# A helical minibinder against a bacterial CUB domain-containing protein

The target is a bacterial CUB domain-containing protein, or possibly one domain of it: MNPGDVFRWKDFPYPKFGKEIKPRWFIYLGHTNVFQDPVIVHICTTTTNEGDFQKRGKRESHRYFLFELGKHPFDEQCLLDFDEDPYPFPQKDLECKPDIELKGSLDVGTLRIIYEGIYQSKHYSRTIKNDIYFSLKDIRGIGSLKKP

The starting binder has 93 residues: MSENVKRRLRDLVKYGKSNVRVFERLVEFFEEIEEKMENLGEEGITGEEIIEDLELFIDGVDYFIMMVKFFKKSLKSFIEFVEEEIEREKKKQ

Modelled complex:
Amino acid sequence: MNPGDVFRWKDFPYPKFGKEIKPRWFIYLGHTNVFQDPVIVHICTTTTNEGDFQKRGKRESHRYFLFELGKHPFDEQCLLDFDEDPYPFPQKDLECKPDIELKGSLDVGTLRIIYEGIYQSKHYSRTIKNDIYFSLKDIRGIGSLKKP
Amino acid sequence: MSENVKRRLRDLVKYGKSNVRVFERLVEFFEEIEEKMENLGEEGITGEEIIEDLELFIDGVDYFIMMVKFFKKSLKSFIEFVEEEIEREKKKQ
Repeated sequence: MNPGDVFRWKDFPYPKFGKEIKPRWFIYLGHTNVFQDPVIVHICTTTTNEGDFQKRGKRESHRYFLFELGKHPFDEQCLLDFDEDPYPFPQKDLECKPDIELKGSLDVGTLRIIYEGIYQSKHYSRTIKNDIYFSLKDIRGIGSLKKP
Repeated sequence: MSENVKRRLRDLVKYGKSNVRVFERLVEFFEEIEEKMENLGEEGITGEEIIEDLELFIDGVDYFIMMVKFFKKSLKSFIEFVEEEIEREKKKQ
């Protein structure tokens, strides 16, 4: 898997919120740049619960990106919450998961917009932002990214 | 206790073991830095190189802290799940 990839984890066992084991969709944002043993991958999840981000929803003030159905490698319309922490995993632990399925990759334009949202987020530390920056900066067509 | 509780606990134990592996690798790196320090001025080893290695080690510690924080959040979610399962079992009696 590479930065910009979208994957589905069928029985994701580590919810930070809620109690249900269910399929989770993730975006591979980047990985450790300086520390290479082990490589730690930064992933973020999406949600189909758009109501949370509407007026009177519990995430009304959260910034997000909407993935419209049919434009991206997701099976449903969903949101990326920029005001939620990313998930850290050793790369090796993701490689040994038979219930993880690669679904495709985000186009470079979308990935650039997502990077800009992450850059402004206080839920991504400067270290994580730098990892994502260095993971994305050389992708063909992504253009100039603002360094954290 | 339900099978779902047992399965989630097993997965949390697996993640905890991953944290141990990460920390063990960090300690090995720190031991390599110690060895370089003992040979300072030999084989081209410089004080500047040692400082760079120590800064890299701090980055590794930051990643370990991040993993432990995630483990803690996931464990808190699991505790809430167990509390609900206990209440559900009490209502069956």

Two binder helices lie across the target. On helix 1, Tyr15 rests against target Tyr14 and Phe89. On helix 2, Phe70 meets the same aromatic pair, while Tyr63 reaches target Phe35 and Asp131. Salt bridges line the edges. Every structure and effect on binding here comes from a prediction model, and none is measured. Mutations always refer to the binder, and each mutant is compared with the parent, the best design so far.

## Around target Tyr14

D11M/Y15D/G60A replaces Asp11, which lies on target Pro13 and Tyr14; Tyr15, which also hydrogen-bonds to the target Pro88 backbone; and Gly60, which grazes target Phe35. Predicted binding is much weaker, and the model cannot place the binder reliably. Trading a packed ring for a carboxylate is the likeliest cause.

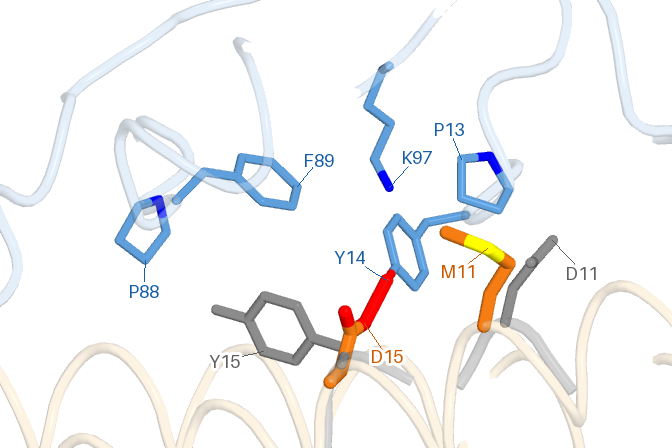
Y15D and D11M near target Pro13, Tyr14, Pro88 and Phe89, with old side chains gray, new ones orange and target residues blue. These views use one predicted model apiece and draw its polar contacts as dashes; the discussion ignores those that don't recur across predictions.

D11I/L56F/S74H changes Asp11, along with Leu56, on target Val34 and Phe35, and Ser74, at the fringe of target Tyr14 and Pro15. The predicted effect is negative. His74 gains packing on target Tyr14, but Ile11 loses the backbone hydrogen bond to that residue, and Phe56 leaves target Phe35. A branched side chain may fit poorly at position 11.

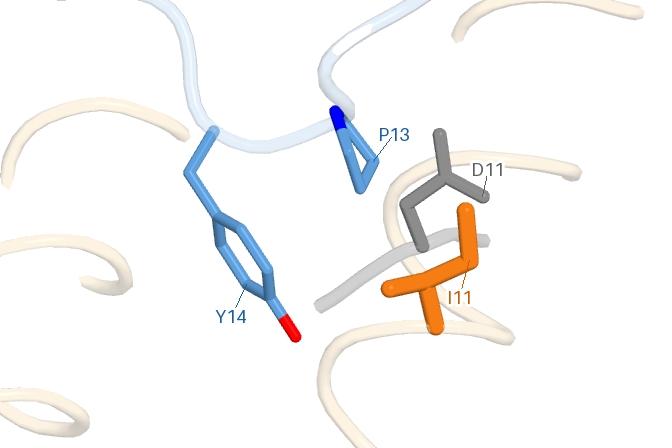
D11I beside target Pro13 and Tyr14.

F70W/F81D alters Phe70, nestled among target Tyr14, Lys16 and Tyr87 through Phe89, and Phe81, which leans on target Lys19. The pair is predicted to destabilize the complex, and no dependable pose emerges. The indole may be too large for this site.

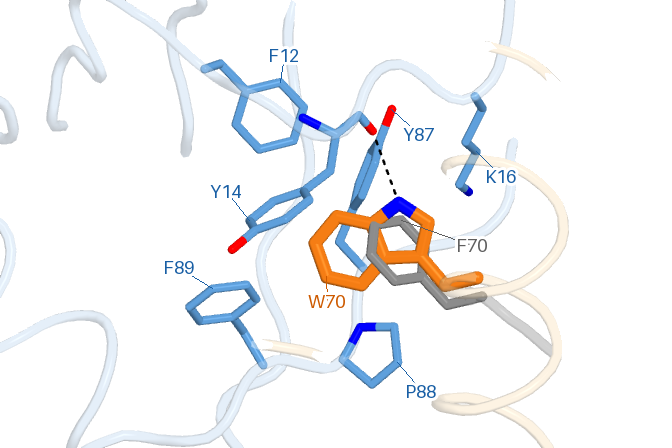
F70W among target Tyr14, Lys16, Tyr87, Pro88 and Phe89.

N4Q/D11A/F29Y combines another replacement of Asp11 with changes at Asn4 and Phe29, neither of which has a steady target contact. Predicted binding is stronger, and this becomes the parent. Ala11 keeps both the packing and the backbone hydrogen bond, so the carboxylate seems dispensable. The longer Gln4 reaches the backbone of target Ile21, while Tyr29 makes no lasting contact.

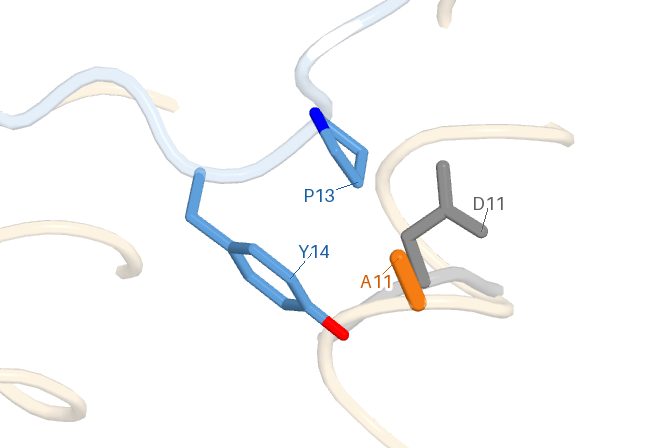
D11A against target Pro13 and Tyr14.

## The aromatic cluster and its flanks

R21K/D59V/F70I changes Phe70 in its cluster, Asp59, which brushes target Thr127, and Arg21, which has no steady partner in this parent. It is computed to be unfavorable. Ile70 still touches target Lys16, Tyr87 and Pro88 but loses Tyr14 and Phe89, suggesting that an aliphatic side chain cannot span the site as the ring does.

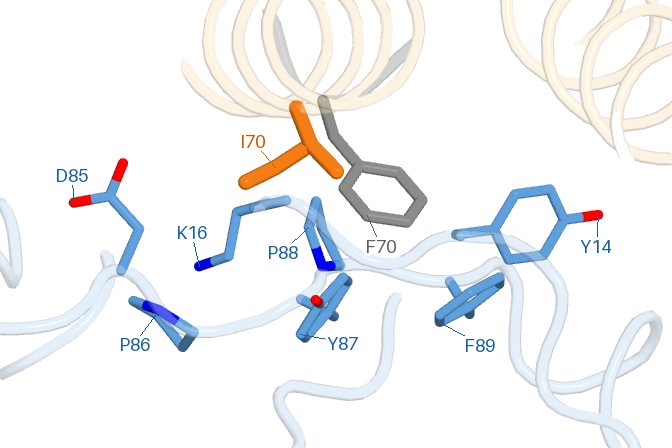
F70I among target Tyr14, Lys16, Tyr87, Pro88 and Phe89.

L12I/S18D/Y63F/F70Q alters Phe70, Leu12 at the edge of target Tyr14, and two hydrogen-bond donors, Ser18 to target Asp93 and Tyr63 to target Asp131. The predicted effect is strongly negative, with no trustworthy binding geometry. Asp18 would face a like charge and Gln70 would make a hydrophobic contact polar, so several causes are plausible.

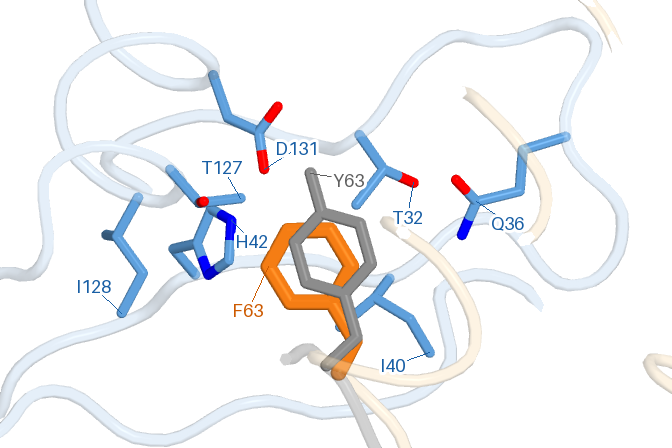
Y63F near target Thr32, His42, Thr127 and Asp131.

In R8Q/K14G/F70Y, the residues replaced are Arg8, on target Pro15 and Ile21; Lys14, near the like-charged target Lys97; and Phe70. Predicted binding weakens. Gln8 keeps its packing, but Tyr70 loses target Tyr14 and Lys16, and Ala11 loses its backbone hydrogen bond. The added hydroxyl may shift the ring, and glycine may loosen helix 1.

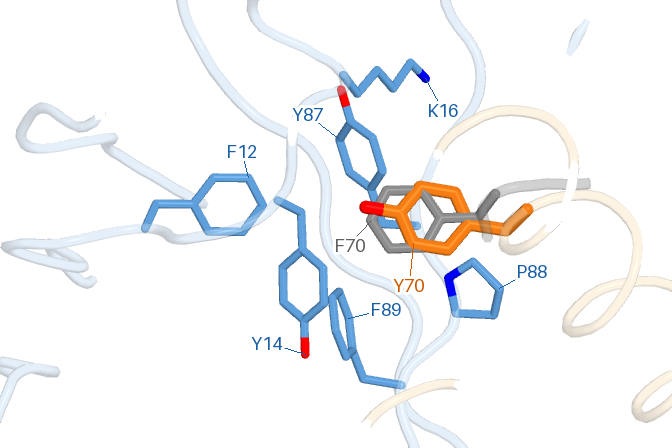
F70Y among target Tyr14, Lys16, Tyr87, Pro88 and Phe89.

M66A/F81E replaces Met66, on target Pro88 and Ile128, and Phe81, on target Lys19. These mutations are predicted to stabilize the complex and are carried forward. Ala66 only skims its neighbors, yet binder Asp62 now meets target Thr127 and Lys69 pairs with target Asp85, perhaps because helix 2 settles closer. Glu81 keeps the lysine contact and brings a complementary charge.

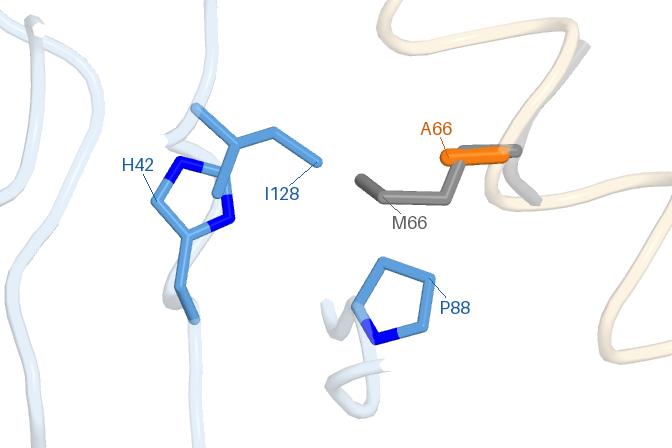
M66A near target His42, Pro88 and Ile128.

## From the target's Pro13 loop to Asp131

R7M/R8S/Y63E/S77R changes Arg7 and Arg8, both on target Ile21; Tyr63, spread across target Thr32, Phe35, His42, Thr127 and Asp131; and Ser77, on target Lys16 and the Gly18 backbone. The predicted effect is negative. Met7 and Ser8 leave target Ile21 and contact Pro13. Glu63 hydrogen-bonds to target His42 but sits near Asp131, and Arg77 lies against target Lys16, so repulsion may contribute.

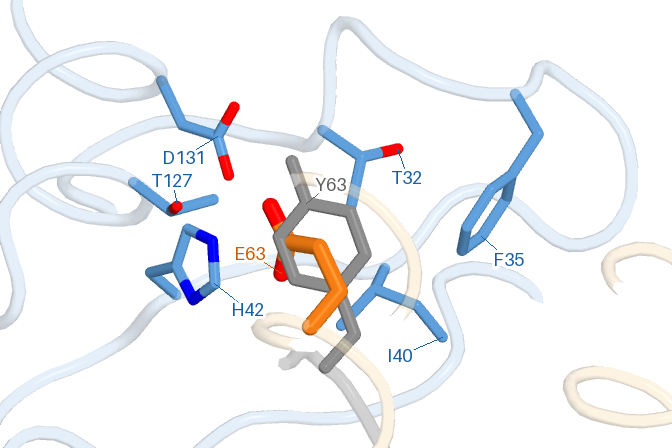
Y63E near target Thr32, Phe35, His42, Thr127 and Asp131.

Q4L/A11V substitutes Gln4, now hydrogen-bonded to the target Lys19 backbone, and Ala11, on target Pro13 and Tyr14. The result is computed to be unfavorable. Both new side chains pack, but both backbone hydrogen bonds to the target disappear. Leucine has no amide to offer, and valine, like isoleucine, probably holds the helix off target Tyr14.

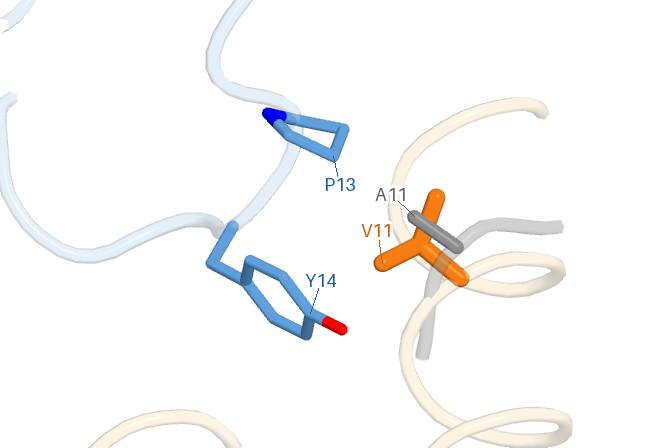
A11V beside target Pro13 and Tyr14.

Y15H/D59Q/D62N/E80Y replaces Tyr15 in the aromatic cluster, Asp59 and Asp62 on target Thr127, and Glu80 on target Lys19. Predicted binding is far weaker. His15 retains only a glancing contact with target Tyr14, Asn62 loses its hydrogen bond, and Tyr80 moves to target Phe17 and Gly18. As with aspartate, a shorter residue at position 15 seems unable to do tyrosine's job.

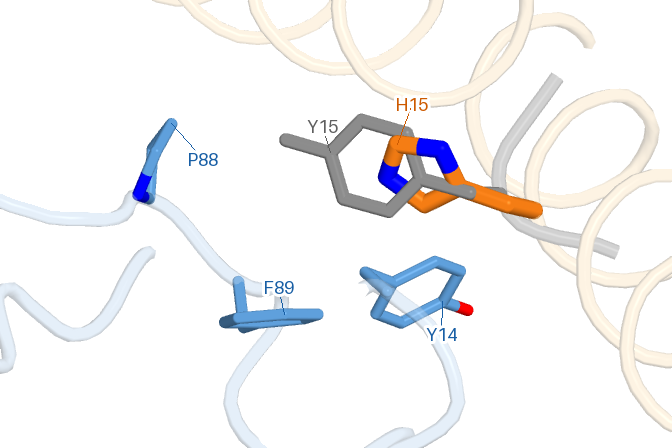
Y15H near target Tyr14, Pro88 and Phe89.

R7V/L26P/Y63F changes Arg7 on target Ile21, Leu26 on target Phe35, and Tyr63 with its hydrogen bond to target Asp131. It is predicted to destabilize the complex severely. Val7 keeps its contact, Pro26 has none, and Phe63 holds only target Thr32 and His42. Binder Arg21 and Arg25 lose their salt bridges, as might happen if proline distorts helix 1.

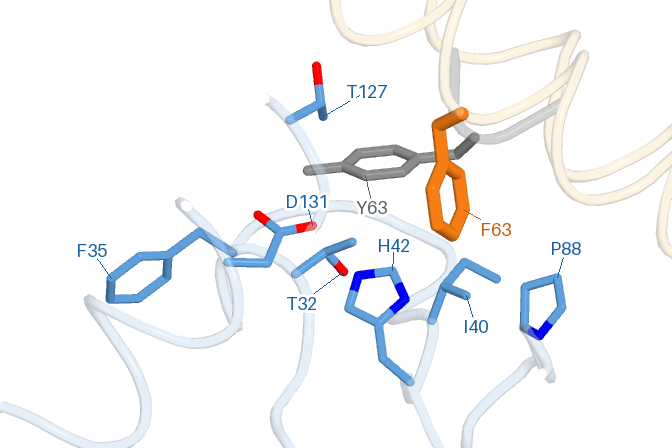
Y63F among target Thr32, Phe35, His42, Thr127 and Asp131.

Y63A/E80Q/E84Q removes the Tyr63 ring and neutralizes two glutamates on target Lys19. Predicted binding is essentially unchanged, and the parent stays. Ala63 scarcely reaches target Thr32, and the salt bridge from position 84 is gone. New contacts, including binder Arg7 with target Asp11, may compensate. Tyr63 thus looks less essential than its contacts suggest, and the earlier losses cannot simply be blamed on its missing hydroxyl.

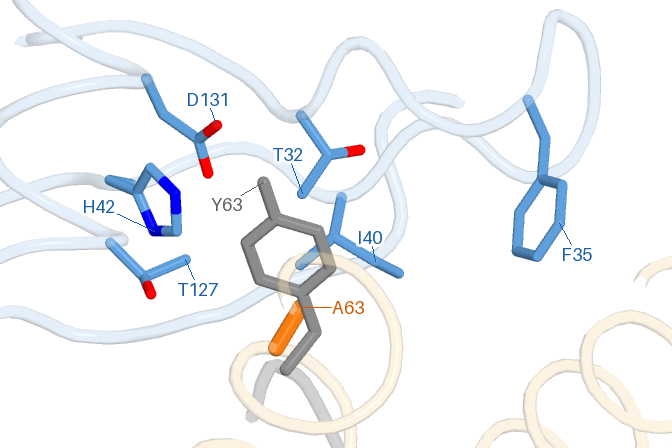
Y63A near target Thr32, Phe35, His42 and Asp131.

## The target strand around Pro88

E31K/D59A/M67F alters Glu31, which has no steady target contact, Asp59 on target Thr127, and Met67 on target Pro88 and Pro90. The predicted effect is positive, making this the new parent. Phe67 keeps both prolines and adds target Ile40 and Phe89, while Ala59 still touches target Thr127. A flat ring plausibly covers this hydrophobic patch better than methionine, though it is not tested alone.

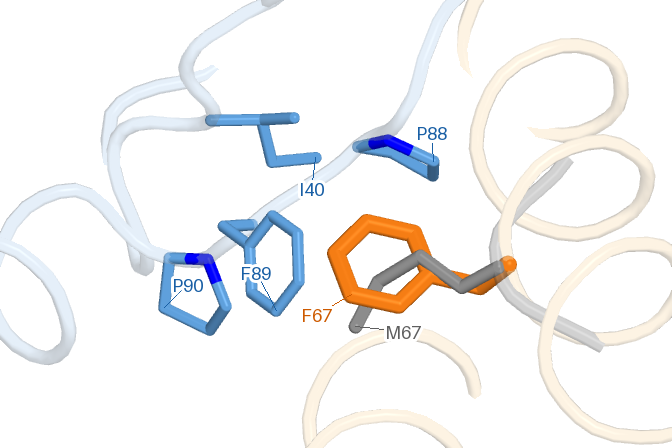
M67F against target Ile40, Pro88, Phe89 and Pro90.

R8N/F67V/F70L shortens Arg8, on target Pro15 and Ile21, and replaces both phenylalanines that meet target Pro88 and Phe89. It is computed to be highly unfavorable, and the binder's placement becomes uncertain. Two smaller aliphatic residues probably leave the center of the interface underfilled.

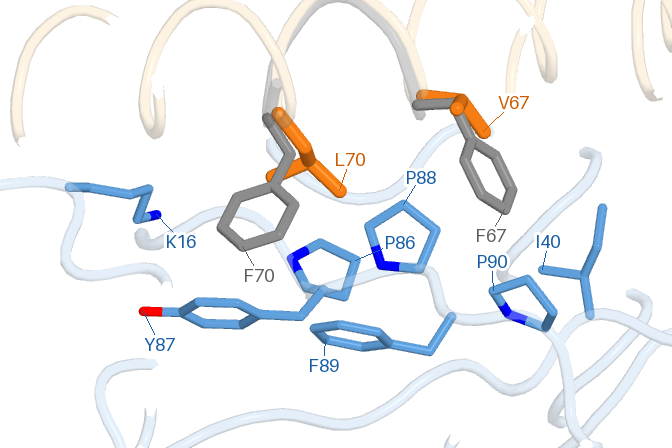
F70L and F67V, laid onto the parent's pose, near target Lys16, Ile40 and Tyr87 through Pro90.

## Along helix 1

R7K/L9A/N19I/F64A changes four residues with no steady target contact in this parent. The set is predicted to stabilize the complex and is kept. Lys7 forms a salt bridge with target Asp11 and packs on Ile21. Binder Arg25 gains hydrogen bonds to the target Gln36 and Asp37 backbone, and Tyr29 reaches target Phe35. The other three new residues stay off the target, so contacts do not explain their part.

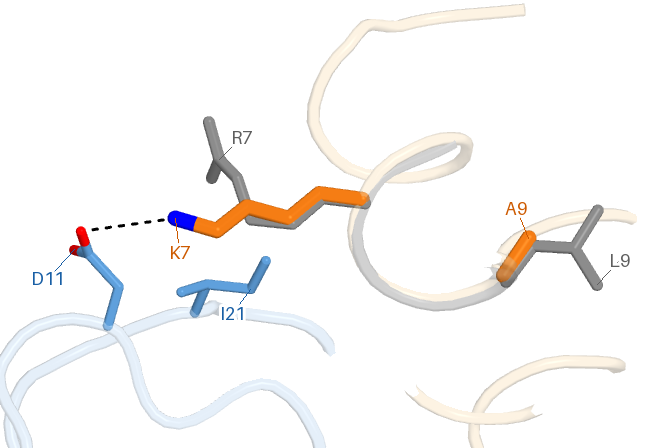
R7K and L9A, shown with target Asp11 and Ile21.

K14D/R25N/L56T/K69R replaces Lys14 near target Lys97, Arg25 and Leu56 on the target loop around Phe35, and Lys69, paired with target Asp85. Predicted binding is weaker. Arg69 preserves the salt bridge and Asp14 finds no partner. Asn25 keeps only the target Asp37 backbone bond, and both it and Thr56 lose target Phe35, probably for lack of reach.

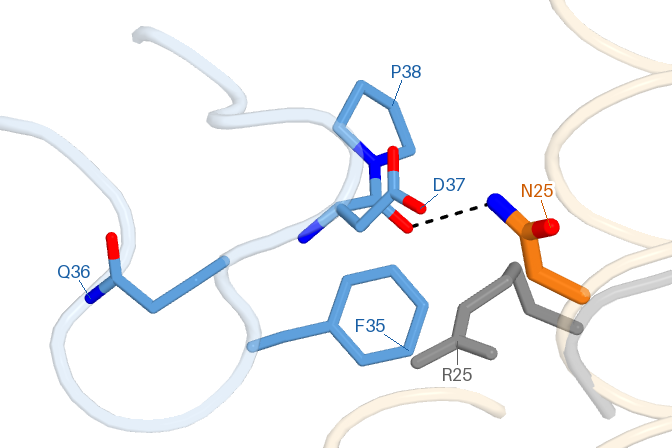
R25N beside target Phe35, Gln36, Asp37 and Pro38.

## What the target wants

The best design combines N4Q/D11A/F29Y, M66A/F81E, E31K/D59A/M67F and R7K/L9A/N19I/F64A. It has a confidently modelled interface and much stronger predicted binding than the start: MSEQVKKRARALVKYGKSIVRVFERLVEYFKEIEEKMENLGEEGITGEEIIEDLELFIAGVDYAIAFVKFFKKSLKSFIEEVEEEIEREKKKQ

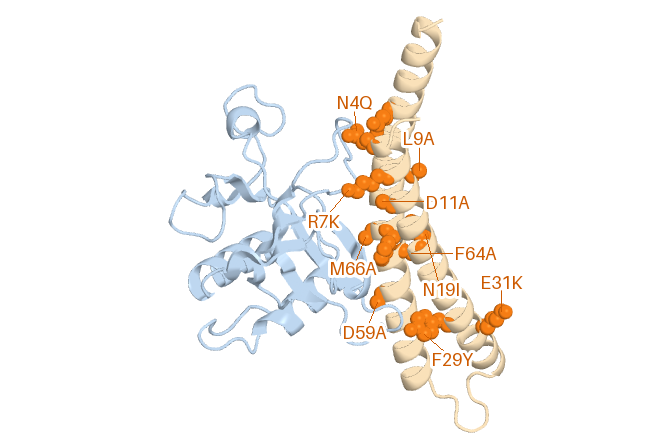
The final complex, with the target pale blue, the binder pale orange and side chains that differ from the start as orange spheres.

The predictions favor an aromatic center of binder Tyr15, Phe67 and Phe70 over target Tyr14 and the Tyr87 to Pro90 strand. Every mutant replacing Tyr15 or Phe70 fares worse, although each carries other mutations too. Beside these rings, small residues are favored: alanine at 11, preserving the backbone bond to target Tyr14, and at 59 and 66. Tyr63 makes broad contact but appears replaceable.

At the rim, the predictions favor long polar side chains: Gln4, Lys7 and Arg8 near target Ile21, Arg25 with hydrophobic Leu56 on the target Phe35 loop, and Lys69 opposite target Asp85. Glutamates suit target Lys19, though those at 80 and 84 seem optional. The predictions argue against branching at 11, resizing the Phe70 ring, proline within helix 1, and acidic residues facing target Asp93 or Asp131.